# Mutating a minibinder against Pseudoxanthomonas NlpE

Target, a putative NlpE lipoprotein involved in copper resistance: MRIIVTAMSFLLSLVGCQDKPSVTSVVRSEANGVELIHSRSVIRAGEGLFRCRASATGKCHYLIVATDECRAGESCPPRKLQAFVLDVGGESRIDNLPRGVRTCVDREREPDAATCLD

Starting minibinder, 63 residues: GKRLPGLKIRRNNTTYYFYKDENAKELFEKALAKYKAEKAAAKAKGKDKDFEVEEEEIEEEDD

Computed backbone of the complex, before any changes:
């Protein structure tokens, strides 16, 4: 039945488009009740939205790295994809990210890639 | 706000929170298993006191 085959192809296309997960990450650091940094990021389907909500220096320094399929803690160092800076209240959209990126943020300088989390 | 299952990860003096949404259940489960394995590896090396992984309900933040 040609109609059934067409419907199956259409359904497969829909499934391929709809189930892209998003992960929200919030980084907060405080000392003595004082907020040192507050950053929110959302990663979905090859794009990331980053927002610097608070920083004791007025800036959030971001690093995005690729994590290839390697065992944790061993032979596969993270690969730097992009580094950028936002002022407090700023946001940035990063496109064309591969799967399996890790991100990290620091209030003072570009983060060490080893500190990035998924 | 809405409370969601999440991960609280402390590495050195910095605390990170991941929130799970309904579209990220598989990634959340994989991340939890991954960070628990990293914690176990750090414990075997005697370096685990600066690395904590906790699953907890976390209040969702608005954009």
């Amino acid at each position: 039945m040609r109609i059934i085959v067409t419907a199956m192809s259409f359904l497969l296309s829909l499934v391929g488009c709809q189930d892209k997960p998003s992960v929200t990450s919030v980084v907060r650091s405080e000392a003595n009740g004082v907020e040192l940094i507050h950053s929110r990021s959302v990663i979905r389907a090859g794009e990331g939205l980053f927002r610097c909500r608070a920083s004791a220096t007025g800036k959030c320094h971001y690093l995005i790295v690729a994590t290839d399929e390697c065992r944790a803690g061993e032979s596969c160092p993270p690969r730097k994809l992009q580094a950028f800076v936002l002022d407090v209240g700023g946001e940035s959209r990063i496109d064309n990210l591969p799967r399996g990126v890790r991100t990290c943020v620091d209030r003072e300088r570009e983060p060490d890639a080893a500190t990035c989390l998924d | 706000g809405k409370r969601l299952p999440g991960l609280k990860i402390r590495r050195n003096n910095t605390t990170y929170y991941f929130y799970k949404d309904e579209n990220a259940k598989e990634l959340f489960e994989k991340a939890l298993a991954k960070y628990k394995a990293e914690k176990a590896a750090a414990k075997a090396k005697g370096k685990d006191k600066d690395f904590e992984v906790e699953e907890e309900e976390i209040e969702e933040e608005d954009d």

The site centered on the target's strand from S22 to E30, which paired backbone to backbone with the binder's second strand. The target's L117 and terminal D118 lay to one side, and its R40 and R53 met the binder's acidic tail.

All structures and binding effects here were model predictions, and experiments might show otherwise. Each variant was built on the best design so far, the incumbent, and compared with it.

## F18Q

F18, in the binder's second strand, rested against target S25, L117 and D118. Following F18Q, the complex showed essentially unchanged predicted binding. The glutamine touched target V23 and hydrogen-bonded to the backbone of target D118, perhaps offsetting the loss of the ring. The incumbent stayed.

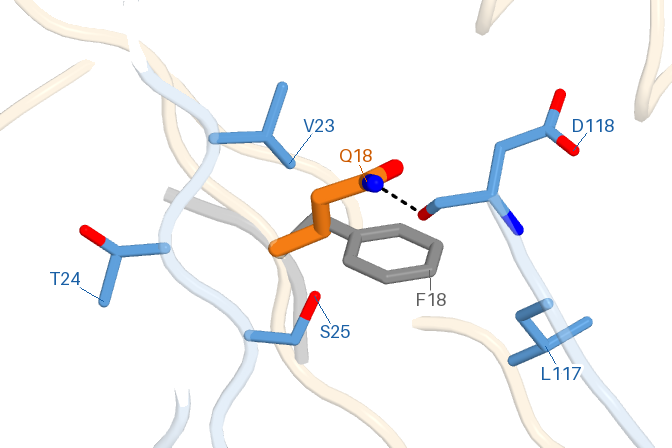
F18Q near target V23, S25, L117 and D118, with the old side chain gray, the new one orange and target residues blue. The close-ups each come from a single predicted structure, whose polar contacts are dashed; only those that persist from model to model count as bonds in the text.

## Y35T

Y35, on the binder's helix, lay against target L117 and hydrogen-bonded to the backbone of target D118. The prediction for Y35T was unfavorable, and it was dropped. No reliable placement of the binder emerged. Threonine was probably too short to make either contact.

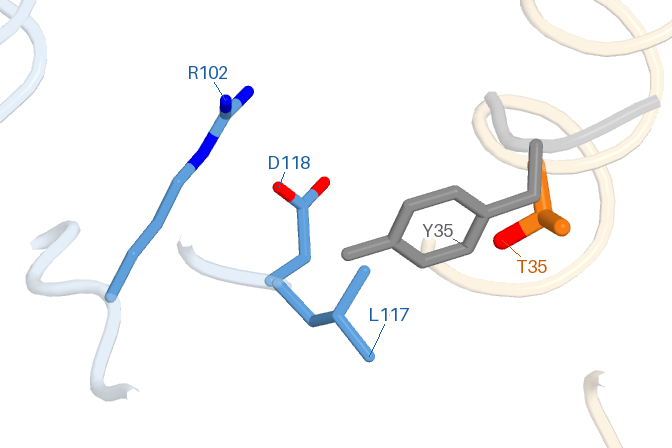
Y35T with target R102, L117 and D118.

## D21S

D21, in the binder loop after the second strand, hydrogen-bonded to target S22. With D21S swapped in, the design ended up a weaker predicted binder and was discarded. Its pose was uncertain. Serine can also hydrogen-bond, so aspartate's charge or reach may have mattered.

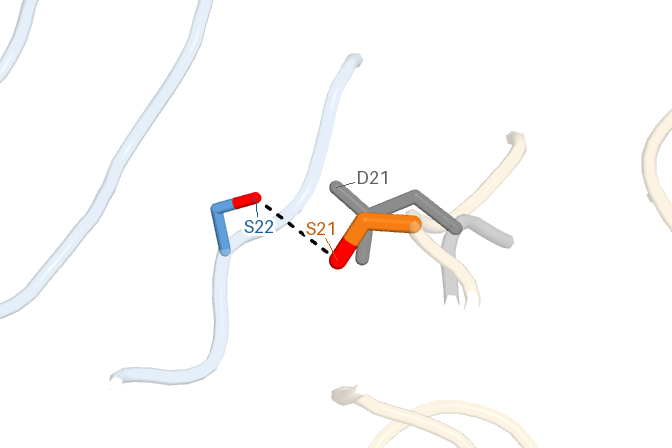
D21S with target S22.

## F18M+E38Q

Binder F18 touched target S25, L117 and D118, while the helix residue E38 formed a salt bridge with target R102. If F18M+E38Q were made, the model suggested, binding would be largely untouched. M18 met target V23 and D118, Q38 found no lasting partner, and binder Y17 lost its packing against target V26. The salt bridge seemed dispensable, unless methionine compensated. Neither mutation was kept.

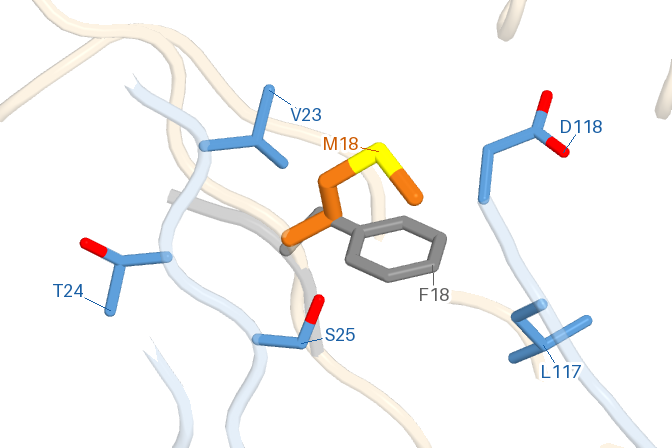
F18M with target V23, S25, L117 and D118.

## Y35W+E61G

Binder Y35 contacted target L117 and D118. E61, in the tail, touched target V26, hydrogen-bonded to target H38 and paired with target R53. Against the incumbent, Y35W+E61G was predicted to leave a poorer binder, and was rejected. The pose was unreliable. Tryptophan lacks tyrosine's hydroxyl and glycine cannot form a salt bridge, so either could have been responsible.

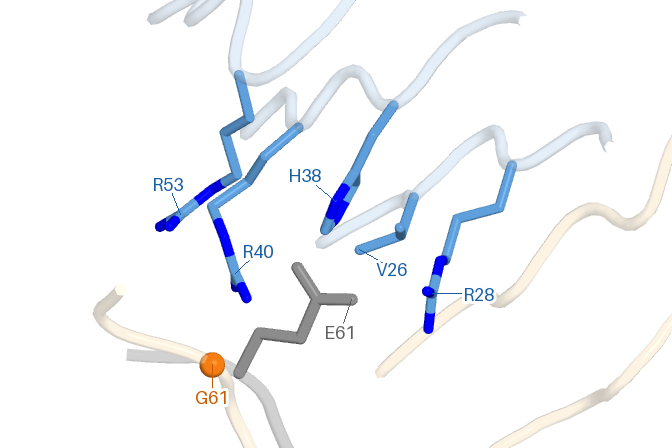
E61G with target V26, H38, R40 and R53.

## Y19E+A24Y+K34Y

Binder Y19 paired with the backbone of target T24 and covered target T24 and V26. The binder's loop residue A24 grazed target P21 and S22, and its helix residue K34 formed a salt bridge with target D118 near the like-charged R102. Following these mutations, predicted binding was impaired, and the incumbent stayed. No dependable pose was found. New charge on the strand, crowding in the loop and the missing salt bridge were all possible causes.

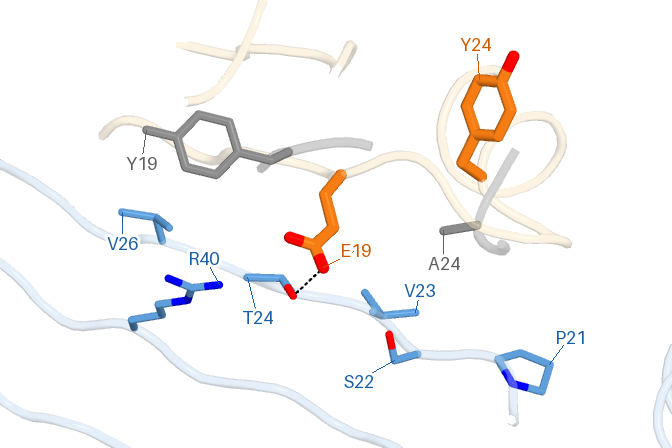
Y19E and A24Y with target P21, S22, T24 and V26.

## K20Y

K20, at the end of the binder's second strand, had no consistent target partner. The prediction for K20Y was favorable, and it became the incumbent. The ring settled against target V23, binder D21 gained hydrogen bonds to the backbone of target S22, and binder T14 reached target S29. Covering the hydrophobic valine probably steadied the strand pairing.

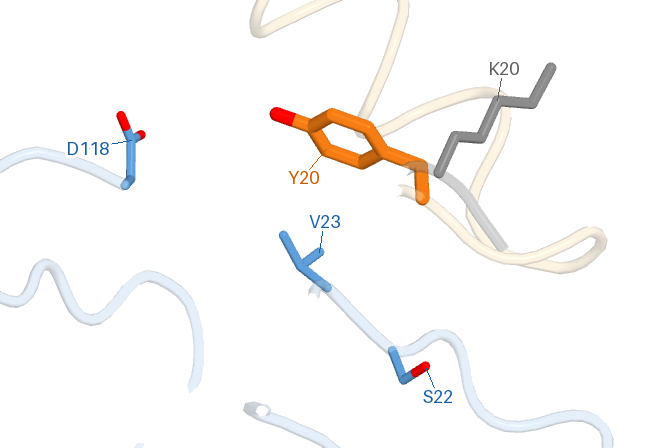
K20Y with target S22, V23 and D118, the old binder overlaid on the new pose.

## N13I+E22D+N23Y

Among these binder loop residues, N13 made a backbone hydrogen bond with target S29, and E22 had no regular contact. N23 hydrogen-bonded to the backbone of target Q18 and touched target D19. With N13I+E22D+N23Y swapped in, the design ended up a far weaker predicted binder and was dropped. It could not be placed reliably. Asparagine suits tight turns, so larger replacements may have distorted the loops, though no mutation was isolated.

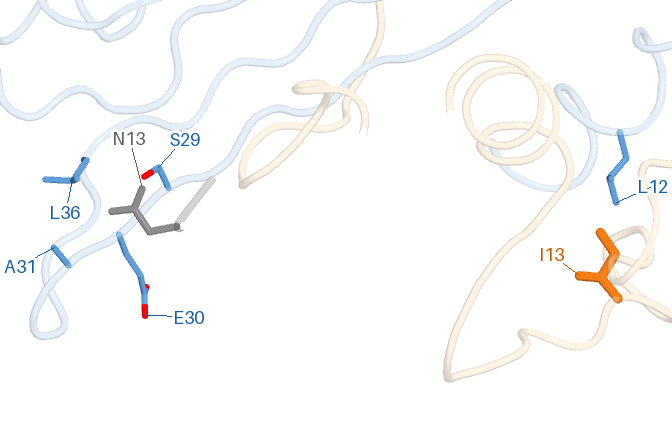
N13I with target S29, E30 and A31, the variant overlaid on the earlier pose.

## F18Q+L27E

Binder F18 still lay against target S25, L117 and D118, and the helix residue L27 against target P21. If F18Q+L27E were made, predicted binding would stay about the same. Q18 hydrogen-bonded to target S25 and touched target L117, while E27 still met the proline. Binder Y19 and Y35 lost contacts with target V26 and D118, respectively. Gains and losses may have balanced, and the incumbent stayed.

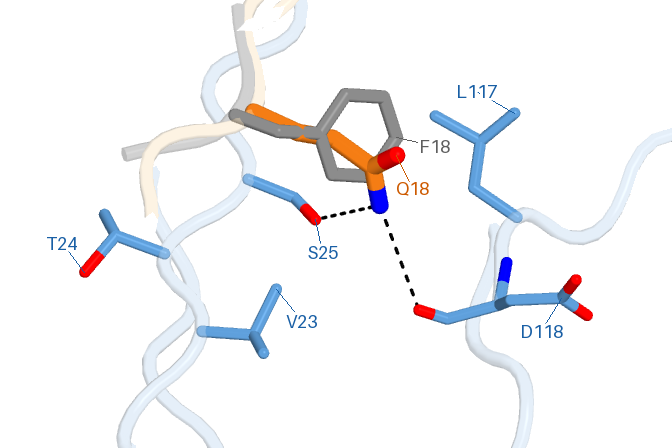
F18Q with target V23, S25, L117 and D118.

## T15W+K34R

Binder T15 paired with the backbone of target R28, and K34 formed its salt bridge with target D118. Against the incumbent, T15W+K34R was predicted to give a better binder, and both were carried forward. W15 kept the backbone pairing. R34 kept the salt bridge and added a hydrogen bond to the backbone of target D118, though binder Y35 lost its bond to that residue. Binder R11 now touched target L117. Arginine's extra hydrogen-bond donors may have helped, but tryptophan's share was unknown.

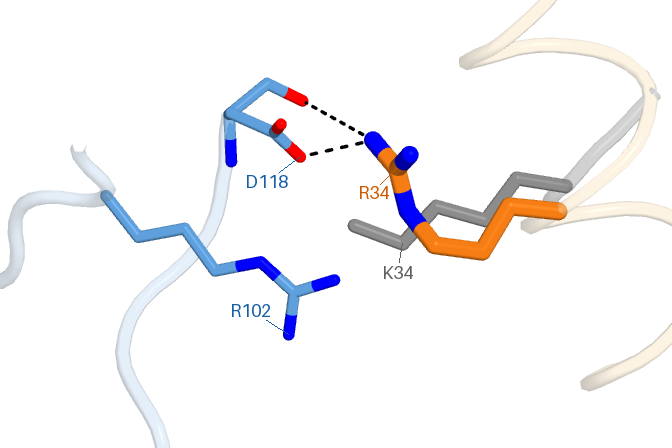
K34R with target R102 and D118.

## K45A

K45, far along the binder's helix, made no persistent target contact. Following K45A, the complex showed about the same computed binding. Alanine made none either, as suited a position away from the interface. It was not retained.

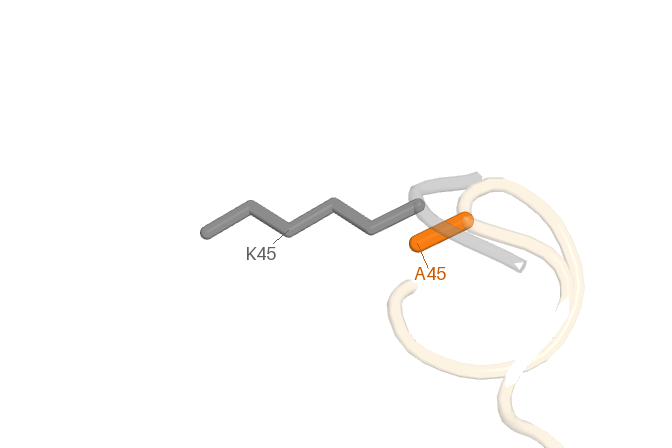
K45A, with no target residue close enough to draw.

## K2R+Y16L+F18Q

Binder K2, in the opening loop, had no stable partner. On the second strand, Y16 lay against target V27 and L117, and F18 against target S25, L117 and D118. The prediction for this combination was strongly favorable, making it the incumbent.

R2 remained unengaged, L16 met target S25 and D118, and Q18 hydrogen-bonded to target S25. Binder R11 gained a hydrogen bond to the backbone of target D118, while binder L27 and Y35 packed against target V23 and D118, respectively. Removing the rings may have let the target's terminus settle closer. F18Q alone had been neutral earlier, so the gain probably depended on its companions or the changed background.

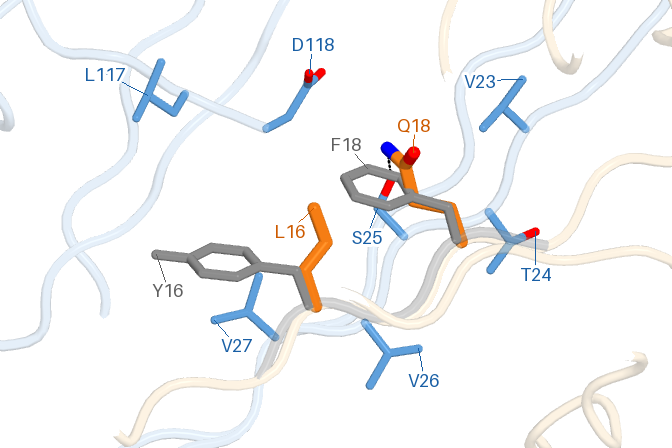
F18Q and Y16L with target S25, V27, L117 and D118.

## Y19Q

Binder Y19 paired with the backbone of target T24, its ring over target T24 and V26. With Y19Q swapped in, the design was predicted to bind much like the incumbent, which stayed. The backbone bond survived, while the ring's packing disappeared, as did contacts from binder D21, L27 and E61 to target S22, V23 and V26, respectively. The main chain seemed to matter more than the ring.

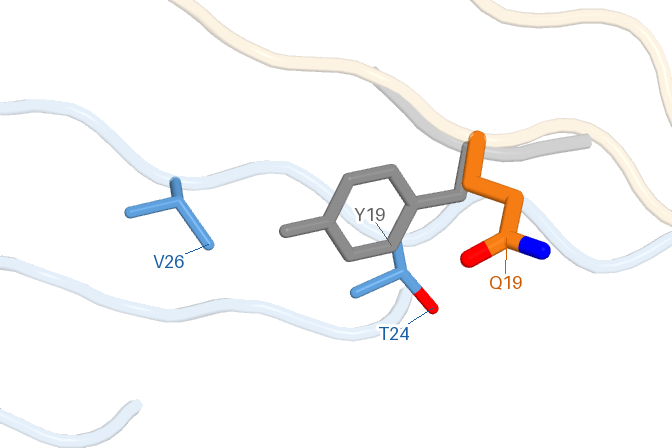
Y19Q with target T24 and V26.

## Q18L

Binder Q18 rested on target S25 and hydrogen-bonded to it. If Q18L were made, the model indicated, binding would be severely compromised, so it was rejected. The pose shifted: L18 met target V27, binder W15 paired with target E30, and binder R11 lost target L117 and D118. Glutamine's hydrogen bond may have held the strands in register. Phenylalanine and methionine had been tolerated alongside Y16, so that need could have been specific to this background.

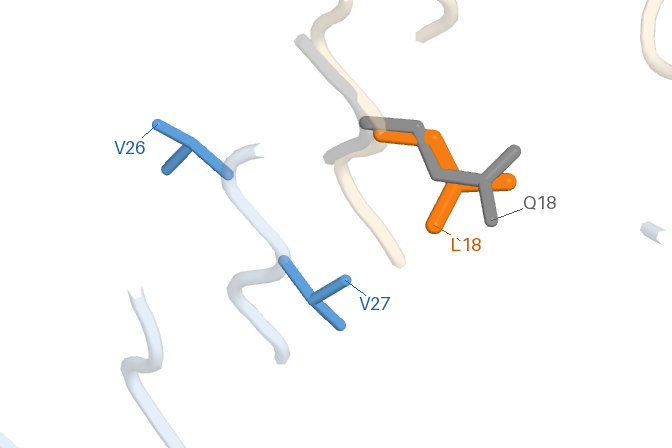
Q18L with target V26 and V27, the old binder overlaid on the new pose.

## R11K

R11, on the binder's first strand, lay against target L117 and hydrogen-bonded to the backbone of target D118. Against the incumbent, R11K was predicted to leave a much poorer binder, and was discarded. No trustworthy pose remained. Lysine kept the charge, suggesting that arginine's reach and flat, hydrogen-bonding guanidinium group were what counted.

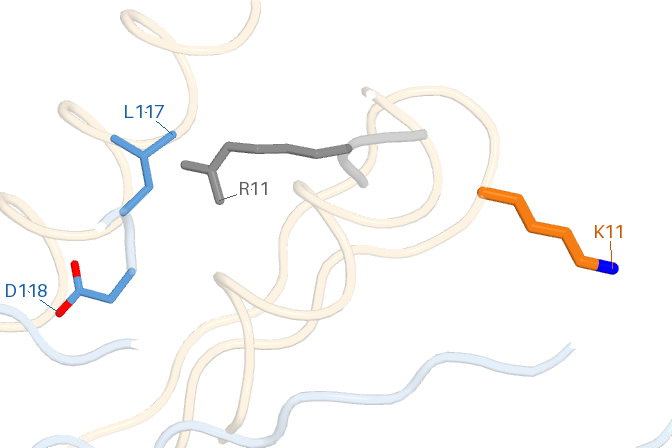
R11K with target L117 and D118, the variant overlaid on the earlier pose.

## Y17T

Binder Y17 paired with the backbone of target V26 and covered target V26 and R28. Following Y17T, the complex showed improved predicted binding, and the mutation was kept. The pairing persisted, and the binder's tail gained salt bridges from E61 to target R40 and from D63 to target R51. Binder D21, Y35 and E61 gave up contacts with target S22, D118 and V26, respectively. Threonine favors strands, and its smaller size may have made room for the tail.

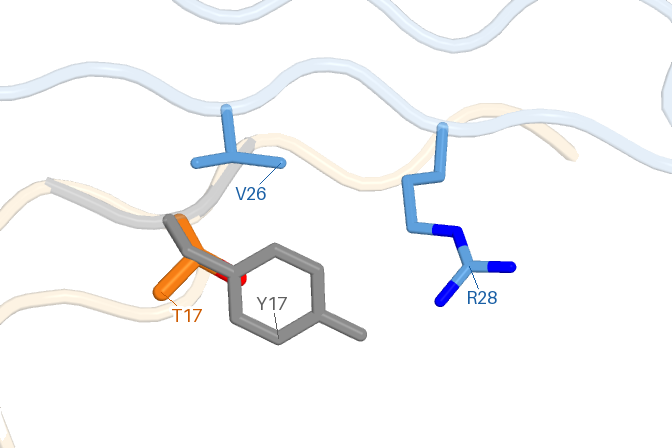
Y17T with target V26 and R28.

## What the predictions favored

The best design combined K2R, T15W, Y16L, Y17T, F18Q, K20Y and K34R. Its modelled interface was confident, and its predicted binding far exceeded that of the start.

Final sequence: GRRLPGLKIRRNNTWLTQYYDENAKELFEKALARYKAEKAAAKAKGKDKDFEVEEEEIEEEDD

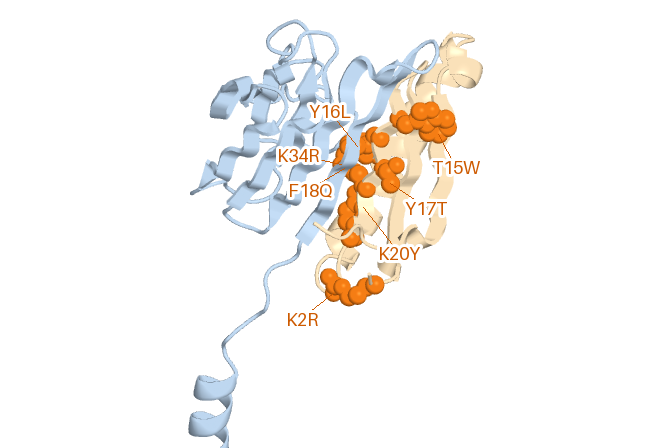
The final complex, target pale blue and binder pale orange, with side chains that differ from the start as orange spheres.

The predictions favored a binder strand whose positions 15, 17, 19 and 21 paired with the backbone of target R28, V26, T24 and S22. Rings were dispensable at binder positions 17 and 19, but tyrosine at 20 usefully covered target V23. Around target S25, L117 and D118, the preferred binder combination was leucine at 16, glutamine at 18 and arginine at 11. Acidic binder residues at 61 and 63 complemented target R40, R51 and R53. W15 and R34 were favored only as a pair, and R34 ended up against target R102.

The binder changes to avoid were lysine at 11, leucine at 18 alongside L16, serine at 21 and threonine at 35, although Y35 made no steady contact in the final model. Replacing the loop asparagines at 13 and 23 with larger residues also looked risky, though this was tried only in combination.